# Fitting an antibody to a HipA N-terminal subdomain

A site that mixes oily side chains, exposed backbone and charges of both signs poses a chemical problem: a binder must cover the nonpolar patches without stranding polar groups away from water. Here that site belongs to a HipA N-terminal subdomain 1 domain-containing protein from Gammaproteobacteria, and the binder is an antibody Fv. All structures and binding effects below are computed, and only experiments could confirm them.

Target sequence: MSEVLAVANVFMSGQLAGQLTRCKTTYTFQYDKDYISNKGIPLSYSLPLQHQTFSNDALFPYFTGLLSEGWLLDLQSKTQHIDKNDAFTLLVKNGHDLAGAITIELSNLPEKIR

Starting antibody: VH: QVQLQESGPGLVKPSETLSLTCTVSGFSVSDNDLHWVRQAPGKGLEWLGVISPLELTKYNTPFTSRLTISVDTSKNQFSLKLSSVTAADTAVYYCARGDDDSLDHWGQGTLVTVSS VL: EIVLTQSPDFQSVTPKEKVTITCRASQSVNSRLHWYQQKPDQSPKLLIKHASTLESGIPSRFSGSGSGTDFTLTINSLEAEDAATYYCQQSIRLPYTFGQGTKLEIK

In silico complex, binder last:
């Protein structure tokens, strides 16, 4: 597993759904145990409820689909000084203005092995 | 071993900028979440903000217009700047390392007094 | 912002007694609740993370329990060195918030 660079908490309707992790070469997503136990709504058909971590070489399409489009994306990119291809950073910076009852917030990195 | 140490002026005049540096050893500022927390004399703990790898920051709501947290990887340090201070900003300031949602190591703290 | 309310604010206790401190959150924090000890003129020290996990080097007389909104820190047999102020802290949402603190004194 690549070195972890950033972690974001993903909330569905105010409940913690899981964590989206940006690694050096991959992205991972893992549902929160309590979200699964409480039979939360899956984020997407491509992200069914499961305990196992999802992994992908690129940001999962579900998350890129939450971003603004067209002129609004251009405006956010320009005013926030973020490359409009840096979807993860845009998600975190605009995490309270996303579609689908989703909010995304920065989280701490996971425990490091000592 | 993991250590954090705050440094900076202990006295700051009202309306000026409070500036502190945290020097760390035993870990890299570029690979860890780095927090500032303060405690007014005789009061509880107040979280000020965090800077994460990739220099992603989040500040506590009352401070969003006055607070800047930054990192200097070459010196293995991170810093706090709080502008337009008043007597209400008198406190002990702590730097701390974030690890798995908790603040597992703290500096010794430095008292900053805002006074004429 | 998630408000954490501790009880009691102060407690004067006898050595070897069992001490219980509570922390109530204004909304669910799942198990993302941590406990810190702060002795006079010292920085806070992490005792318990994620509601119930004892941090390395912390005596086993300390324990934590709870989830959601109601949490408890227990000291099963108080020692004189445990005189301190105790804080809970949630990490489920930013900004992180702390309880107002519970000060334990020795009778």
């Amino acid at each position: 597993m690549s070195e972890v660079l950033a972690v974001a908490n993903v909330f569905m309707s105010g409940q913690l759904a899981g964590q989206l992790t940006r690694c050096k070469t991959t992205y991972t997503f893992q549902y929160d145990k309590d979200y699964i136990s409480n039979k939360g709504i899956p984020l997407s058909y491509s992200l069914p409820l499961q305990h196992q971590t999802f992994s992908n070489d690129a940001l999962f399409p579900y998350f890129t689909g939450l971003l603004s489009e067209g002129w609004l994306l251009d405006l956010q990119s320009k005013t926030q000084h973020i490359d409009k291809n840096d979807a993860f950073t845009l998600l975190v910076k605009n995490g309270h203005d996303l579609a689908g009852a989703i909010t995304i917030e920065l989280s701490n990195l996971p425990e490091k092995i000592r | 071993q993991v250590q954090l140490q705050e440094s900076g002026p202990g006295l700051v005049k009202p309306s000026e900028t409070l500036s502190l540096t945290c020097t760390v050893s035993g870990f890299s500022v570029s690979d860890n979440d780095l927090h500032w927390v303060r405690q007014a004399p005789g009061k509880g703990l107040e979280w000020l903000g965090v800077i994460s790898p990739l220099e992603l920051t989040k500040y506590n709501t009352p401070f969003t217009s006055r607070l800047t947290i930054s990192v200097d990887t070459s010196k293995n340090q991170f810093s706090l700047k709080l502008s337009s201070v008043t007597a209400a900003d008198t406190a002990v300031y702590y730097c701390a390392r974030g690890d798995d949602d908790s603040l597992d190591h703290w500096g010794q703290g430095t008292l900053v007094t805002v006074s004429s | 912002e998630i408000v954490l309310t501790q009880s009691p604010d102060f407690q004067s206790v006898t050595p070897k007694e069992k001490v219980t401190i509570t922390c109530r959150a204004s909304q669910s924090v799942n198990s993302r609740l941590h406990w810190y000890q702060q002795k006079p003129d010292q920085s806070p020290k992490l005792l318990i993370k994620h509601a119930s996990t004892l941090e390395s080097g912390i005596p086993s007389r300390f324990s934590g329990s709870g989830s959601g909104t109601d949490f408890t820190l227990t000291i099963n047999s108080l020692e004189a060195e445990d005189a301190a102020t105790y804080y809970c802290q949630q990490s489920i949402r930013l900004p992180y918030t702390f309880g107002q603190g519970t000060k334990l004194e020795i009778k």

Numbering is sequential along each chain. Antibody residues are marked heavy or light, and all others are the target's. Each trial makes one mutation in the baseline, the best design so far.

## CDR-H3 and the target's tail

Heavy Asp100 forms a backbone-to-backbone hydrogen bond with Leu109 and rests against Glu111, despite their shared negative charge. Is a gain, a loss or no change predicted from heavy Asp100Glu?

A large loss. The model finds no reliable pose, so there are no new contacts to read. Glutamate keeps the charge and adds a methylene, which may crowd the target's tail.

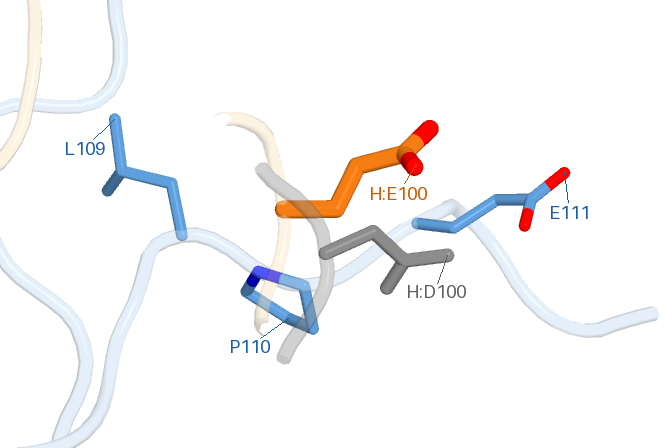
Heavy Asp100Glu, with the old side chain gray, the new one orange, and target Leu109, Pro110 and Glu111 blue. The close-ups each come from a single predicted structure, whose polar contacts are dashed; the description keeps to bonds found in a majority of the models.

Heavy Asp100Trp instead removes the charge beside Glu111 and brings in a broad aromatic ring. Is it likely to harm binding?

Yes, it is predicted to be very harmful, and the pose is again uncertain. Since both a charged and a neutral replacement fare badly, limited room is a plausible common cause.

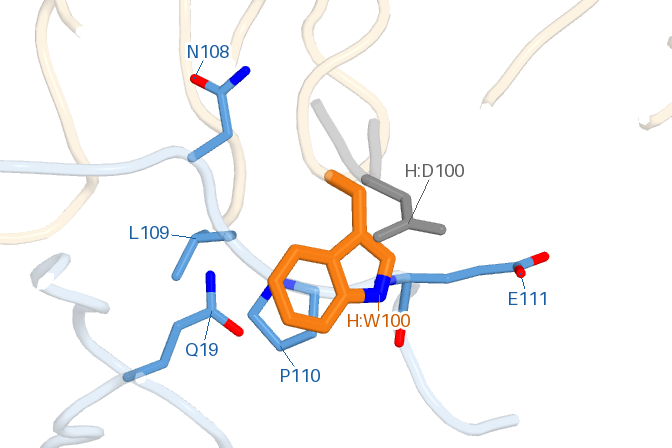
Heavy Asp100Trp with target Gln19 and Asn108 through Glu111.

## CDR-H2, CDR-L3 and the target's leucines

Heavy Leu56, in CDR-H2, lies against Leu106. Would heavy Leu56Ile make the modelled binding worse or better?

Worse. Isoleucine leaves Leu106 for Thr89 and Val92 on a helix. Other contacts shift too: heavy Asp31 trades its hydrogen bond to Lys112 for a salt bridge, and light Arg32 loses its salt bridge to Asp32. Branching closer to the backbone probably changes how the loop sits.

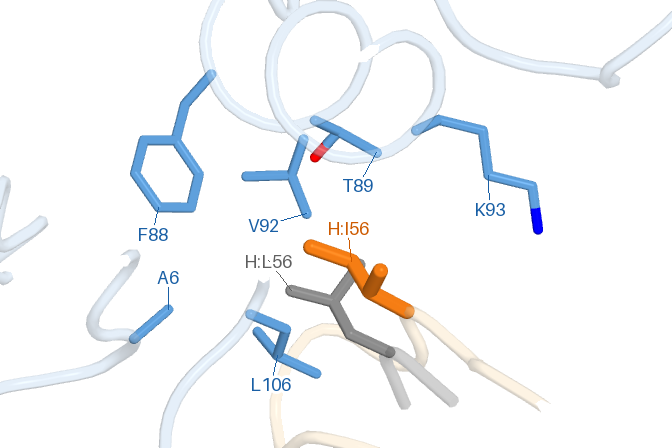
Heavy Leu56Ile with target Phe88, Thr89, Val92 and Leu106.

Heavy Pro53, in the same loop, touches Leu109. Would the heavy Pro53Phe variant be expected to outcompete the baseline for the target?

No, it would plausibly lose by a wide margin. No dependable complex emerges. Phenylalanine adds bulk and removes proline's restraint on the backbone, and either could be responsible.

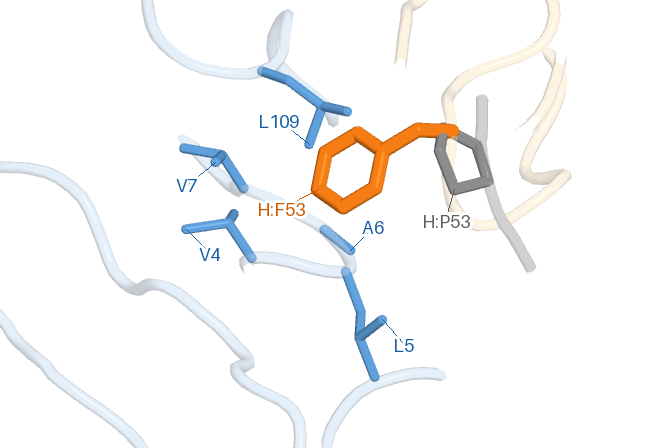
Heavy Pro53Phe laid onto the earlier design's pose, with target Val4 through Val7 and Leu109.

Light Leu94, in CDR-L3, also leans on Leu106. Say we engineer in light Leu94Asp: does the prediction show a gain, a loss or no real change in binding?

A large loss, with the antibody's placement unresolved. A carboxylate is costly to take out of water, and a leucine neighbor probably offers it nothing in return.

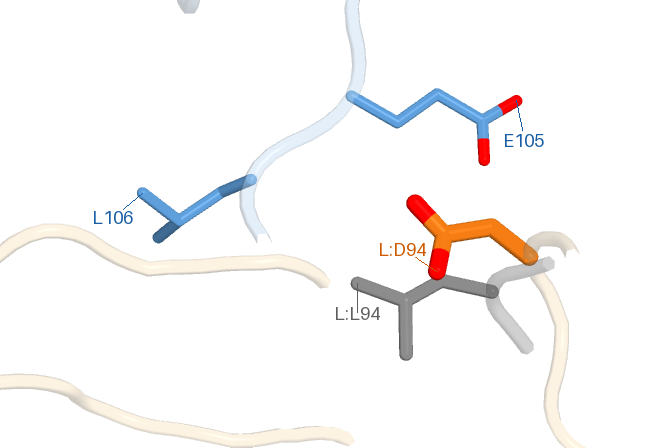
Light Leu94Asp with target Glu105 and Leu106.

## The heavy-chain rim

Heavy Lys58, in CDR-H2, has no lasting contact with the target. What does heavy Lys58Ser do to predicted affinity?

It raises it greatly, and the mutation joins the baseline. Serine makes no lasting contact either, but light Leu94 now rests against Glu105. The contacts do not explain so large an effect, though removing a long, charged side chain may let the neighboring loops settle closer to the target.

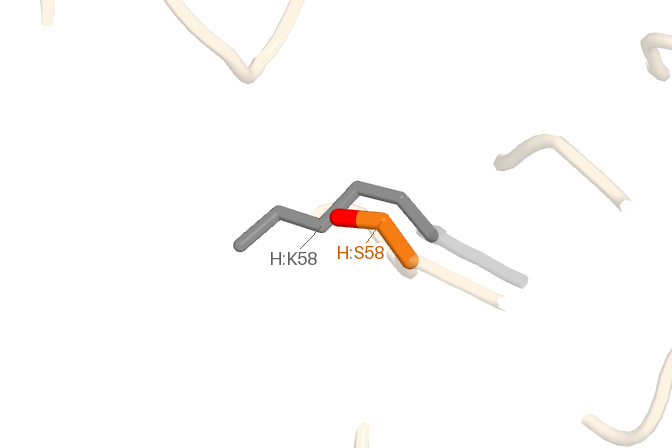
Heavy Lys58Ser, with no target residue near enough to draw.

Heavy Ser30, in CDR-H1, has no regular partner on the target. Should we expect a gain, a loss or no change from heavy Ser30Arg?

Essentially no change, so the serine stays. Heavy Asp99 picks up a hydrogen bond to the Lys112 backbone, but the arginine finds no partner and probably faces solvent.

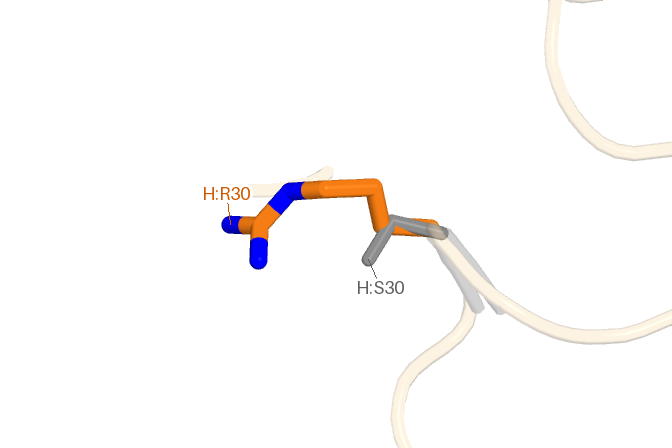
Heavy Ser30Arg, with no target residue in drawing range.

## The light-chain loops

In the current baseline, light Leu94 touches Glu105 and Leu106, and its backbone hydrogen-bonds to Glu105. Is light Leu94Val likely to harm binding?

Yes, the predicted harm is large, and no trustworthy pose results. Valine is nonpolar but shorter, and it branches earlier. Together with the aspartate trial, this suggests that the position needs both leucine's reach and its oily character.

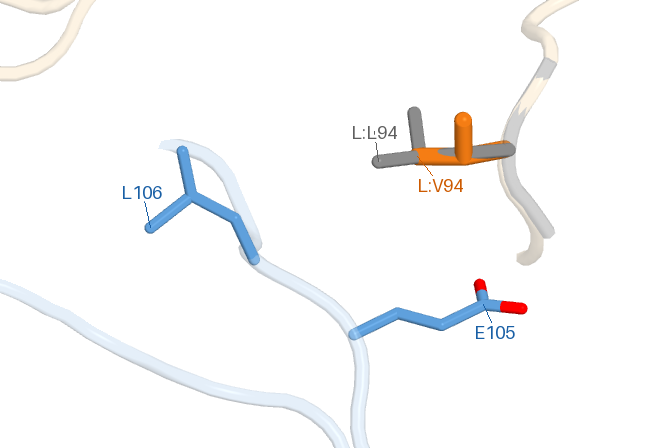
Light Leu94Val with target Glu105 and Leu106.

## The central strand and its surroundings

Heavy Ser52, in CDR-H2, sits against Leu106. Would heavy Ser52Thr make the antibody a worse or a better binder in the model?

Much worse. Threonine still meets Leu106, while the backbone of heavy Asp31 loses its hydrogen bond to Lys112. That hardly accounts for the size of the drop, but the extra methyl group may strain a tight spot.

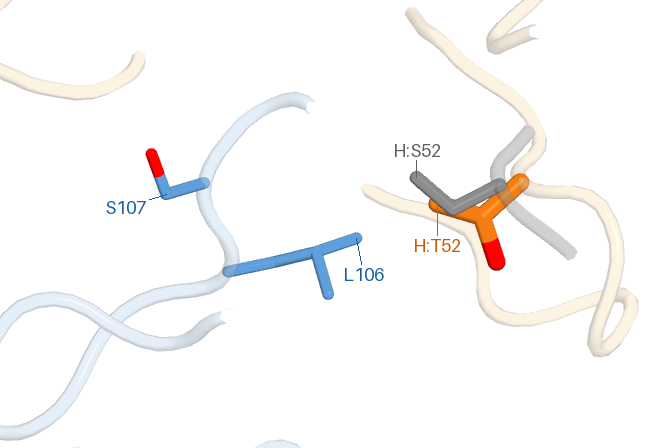
Heavy Ser52Thr with target Leu106 and Ser107.

Light Arg32, in CDR-L1, now only grazes Asn9, Leu16, Gln19, Asp32 and Ser107. Would the light Arg32Asn variant outcompete the baseline?

No, it is predicted to lose. Asparagine keeps no consistent contact with the target. Arginine's length, or its positive charge near Asp32, may be useful even when its contacts are faint.

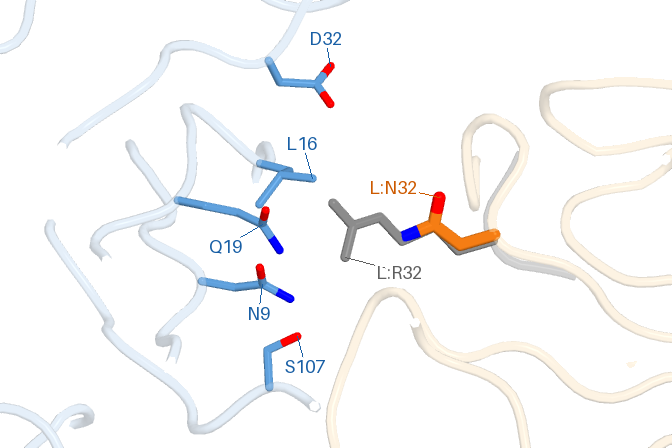
Light Arg32Asn with target Asn9, Leu16, Gln19, Asp32 and Ser107.

## Around target Asn108

Heavy Gly98, in CDR-H3, just brushes Asn108. Suppose we build in heavy Gly98Lys: is the computed result a gain, a loss or no real change in binding?

A large loss, and the model cannot place the antibody with confidence. Glycine fits spaces and backbone angles that other residues cannot, so lysine may clash or distort the loop.

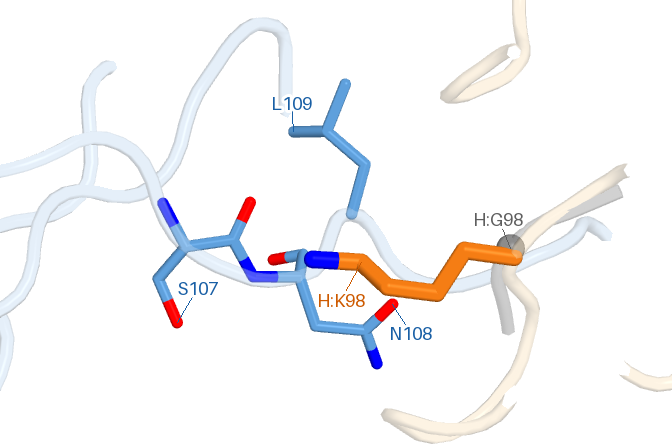
Heavy Gly98Lys with target Ser107, Asn108 and Leu109.

Heavy Asp33, in CDR-H1, lies against Asn108 and hydrogen-bonds to the Leu109 backbone. What does heavy Asp33Pro do to predicted affinity?

It raises it, and the mutation is carried forward alongside heavy Lys58Ser. The proline ring nestles against both Asn108 and Leu109. Nearby, heavy Pro53 moves from Leu109 to Leu5, while heavy Leu54 gains a backbone-to-backbone hydrogen bond with Leu5 and a contact with Ala6. The hydrogen bonds from heavy Asp31 to Lys112 and from heavy His35 to Asn108 disappear. A rigid, uncharged ring and a reseated CDR-H2 seem to outweigh those losses.

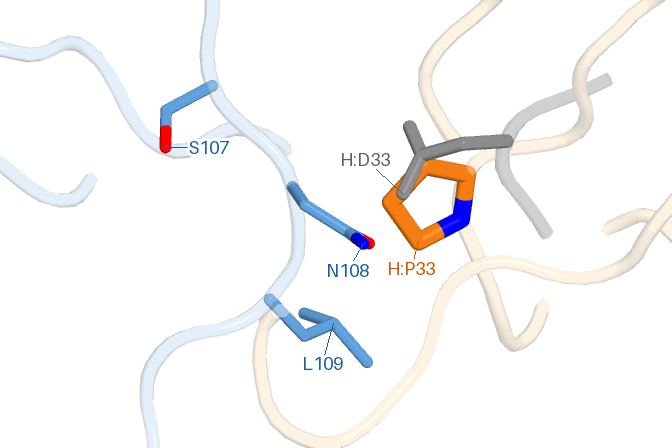
Heavy Asp33Pro with target Ser107, Asn108 and Leu109.

## Loops near the target's N-terminal stretch

In this baseline, heavy Ser30 still has no steady partner on the target. With proline now three residues away, is a gain, a loss or no change predicted from heavy Ser30Arg?

Again no real change, and the mutation is not kept. The arginine skims Val4, probably too lightly to matter.

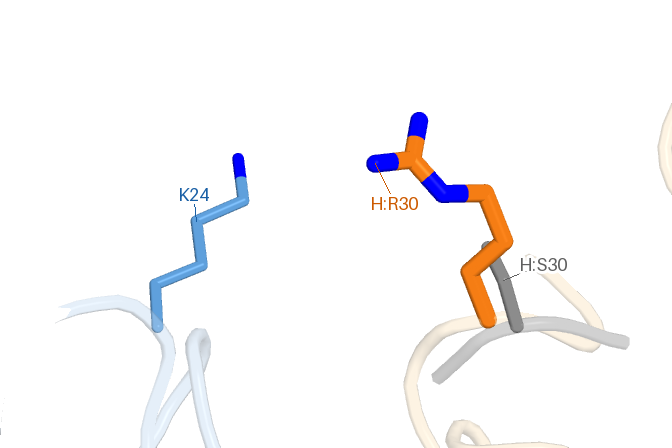
Heavy Ser30Arg with target Lys24.

Heavy Ser52 remains against Leu106. Is heavy Ser52Asp likely to harm binding?

Yes, severely, according to the prediction. Aspartate makes only glancing contact with Leu5, Ala6 and Leu106. Heavy Leu54 loses its backbone bond with Leu5, heavy Ser58 its contact with Leu106, and heavy Asp99 its hydrogen bond to Asn108. Gains elsewhere, including a salt bridge from light Arg93 to Glu105, do not compensate. Like threonine, aspartate may simply be too big, and its charge probably suits these nonpolar neighbors poorly.

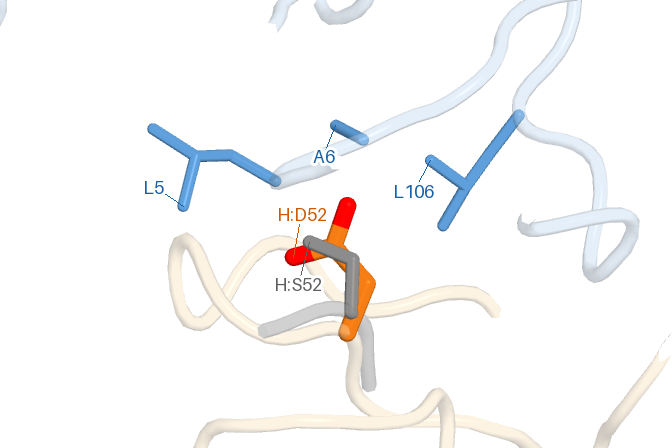
Heavy Ser52Asp with target Leu5, Ala6 and Leu106.

Light Ser91, in CDR-L3, makes faint contact with Asn9. Would light Ser91Tyr make the computed binding worse or better?

Much worse. Tyrosine finds no stable target contact. Heavy Pro53 comes away from Leu5, and heavy Leu54 loses both its backbone bond with Leu5 and its contact with Arg22. Salt bridges form to Glu105 and Arg114, as does a hydrogen bond to Asn108, without rescuing the design. The bulky ring may shift how the antibody sits, with effects reaching CDR-H2.

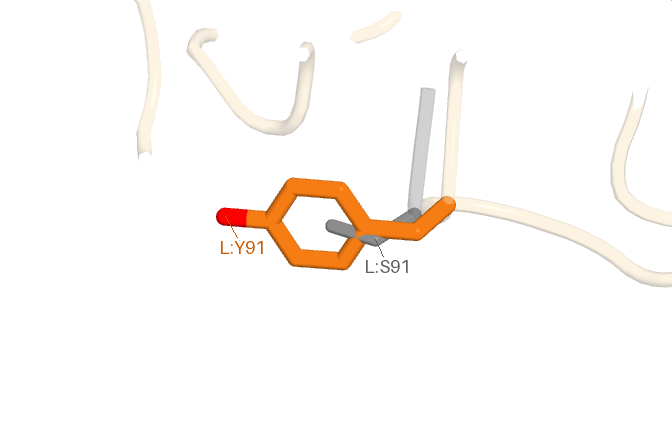
Light Ser91Tyr, with no target residue close enough to show.

## The whole interface

The best design overall carries heavy Lys58Ser and heavy Asp33Pro. It is predicted to bind far better than the starting antibody, in a confidently modelled pose.

Final antibody: VH: QVQLQESGPGLVKPSETLSLTCTVSGFSVSDNPLHWVRQAPGKGLEWLGVISPLELTSYNTPFTSRLTISVDTSKNQFSLKLSSVTAADTAVYYCARGDDDSLDHWGQGTLVTVSS VL: EIVLTQSPDFQSVTPKEKVTITCRASQSVNSRLHWYQQKPDQSPKLLIKHASTLESGIPSRFSGSGSGTDFTLTINSLEAEDAATYYCQQSIRLPYTFGQGTKLEIK

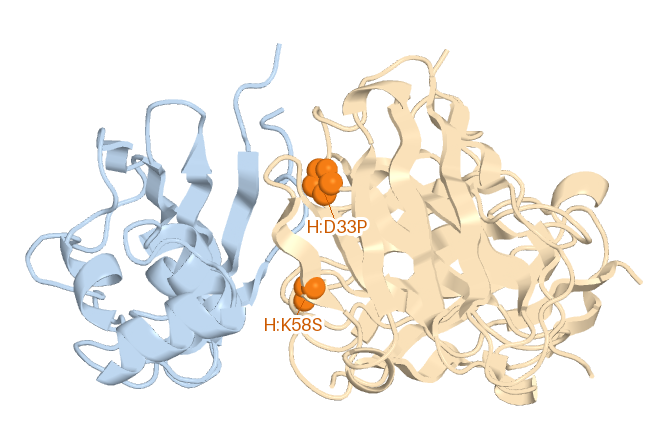
The final complex, with the target pale blue, the antibody pale orange, and the heavy Pro33 and heavy Ser58 side chains as orange spheres.

The predictions favor close nonpolar packing around Leu106, with leucine at heavy 56 and light 94 and a small serine at heavy 52. They prefer serine to lysine at heavy 58, which also meets Leu106 in the final complex. Proline suits heavy 33, against Asn108 and Leu109, while heavy Pro53 and heavy Leu54 hold the strand at Leu5. Along the target's tail, CDR-H3 makes hydrogen bonds involving backbone atoms and does best with compact heavy Gly98 and heavy Asp100. At light 32, the long arginine is preferred to asparagine.

The same predictions argue against added bulk at heavy 52, 53, 98 and 100 or light 91, against carboxylates beside Leu106, and against swapping the leucines at heavy 56 and light 94 for side chains that branch earlier. Arginine at heavy 30 brings no clear benefit, and extra salt bridges do not appear to make up for a poorer fit.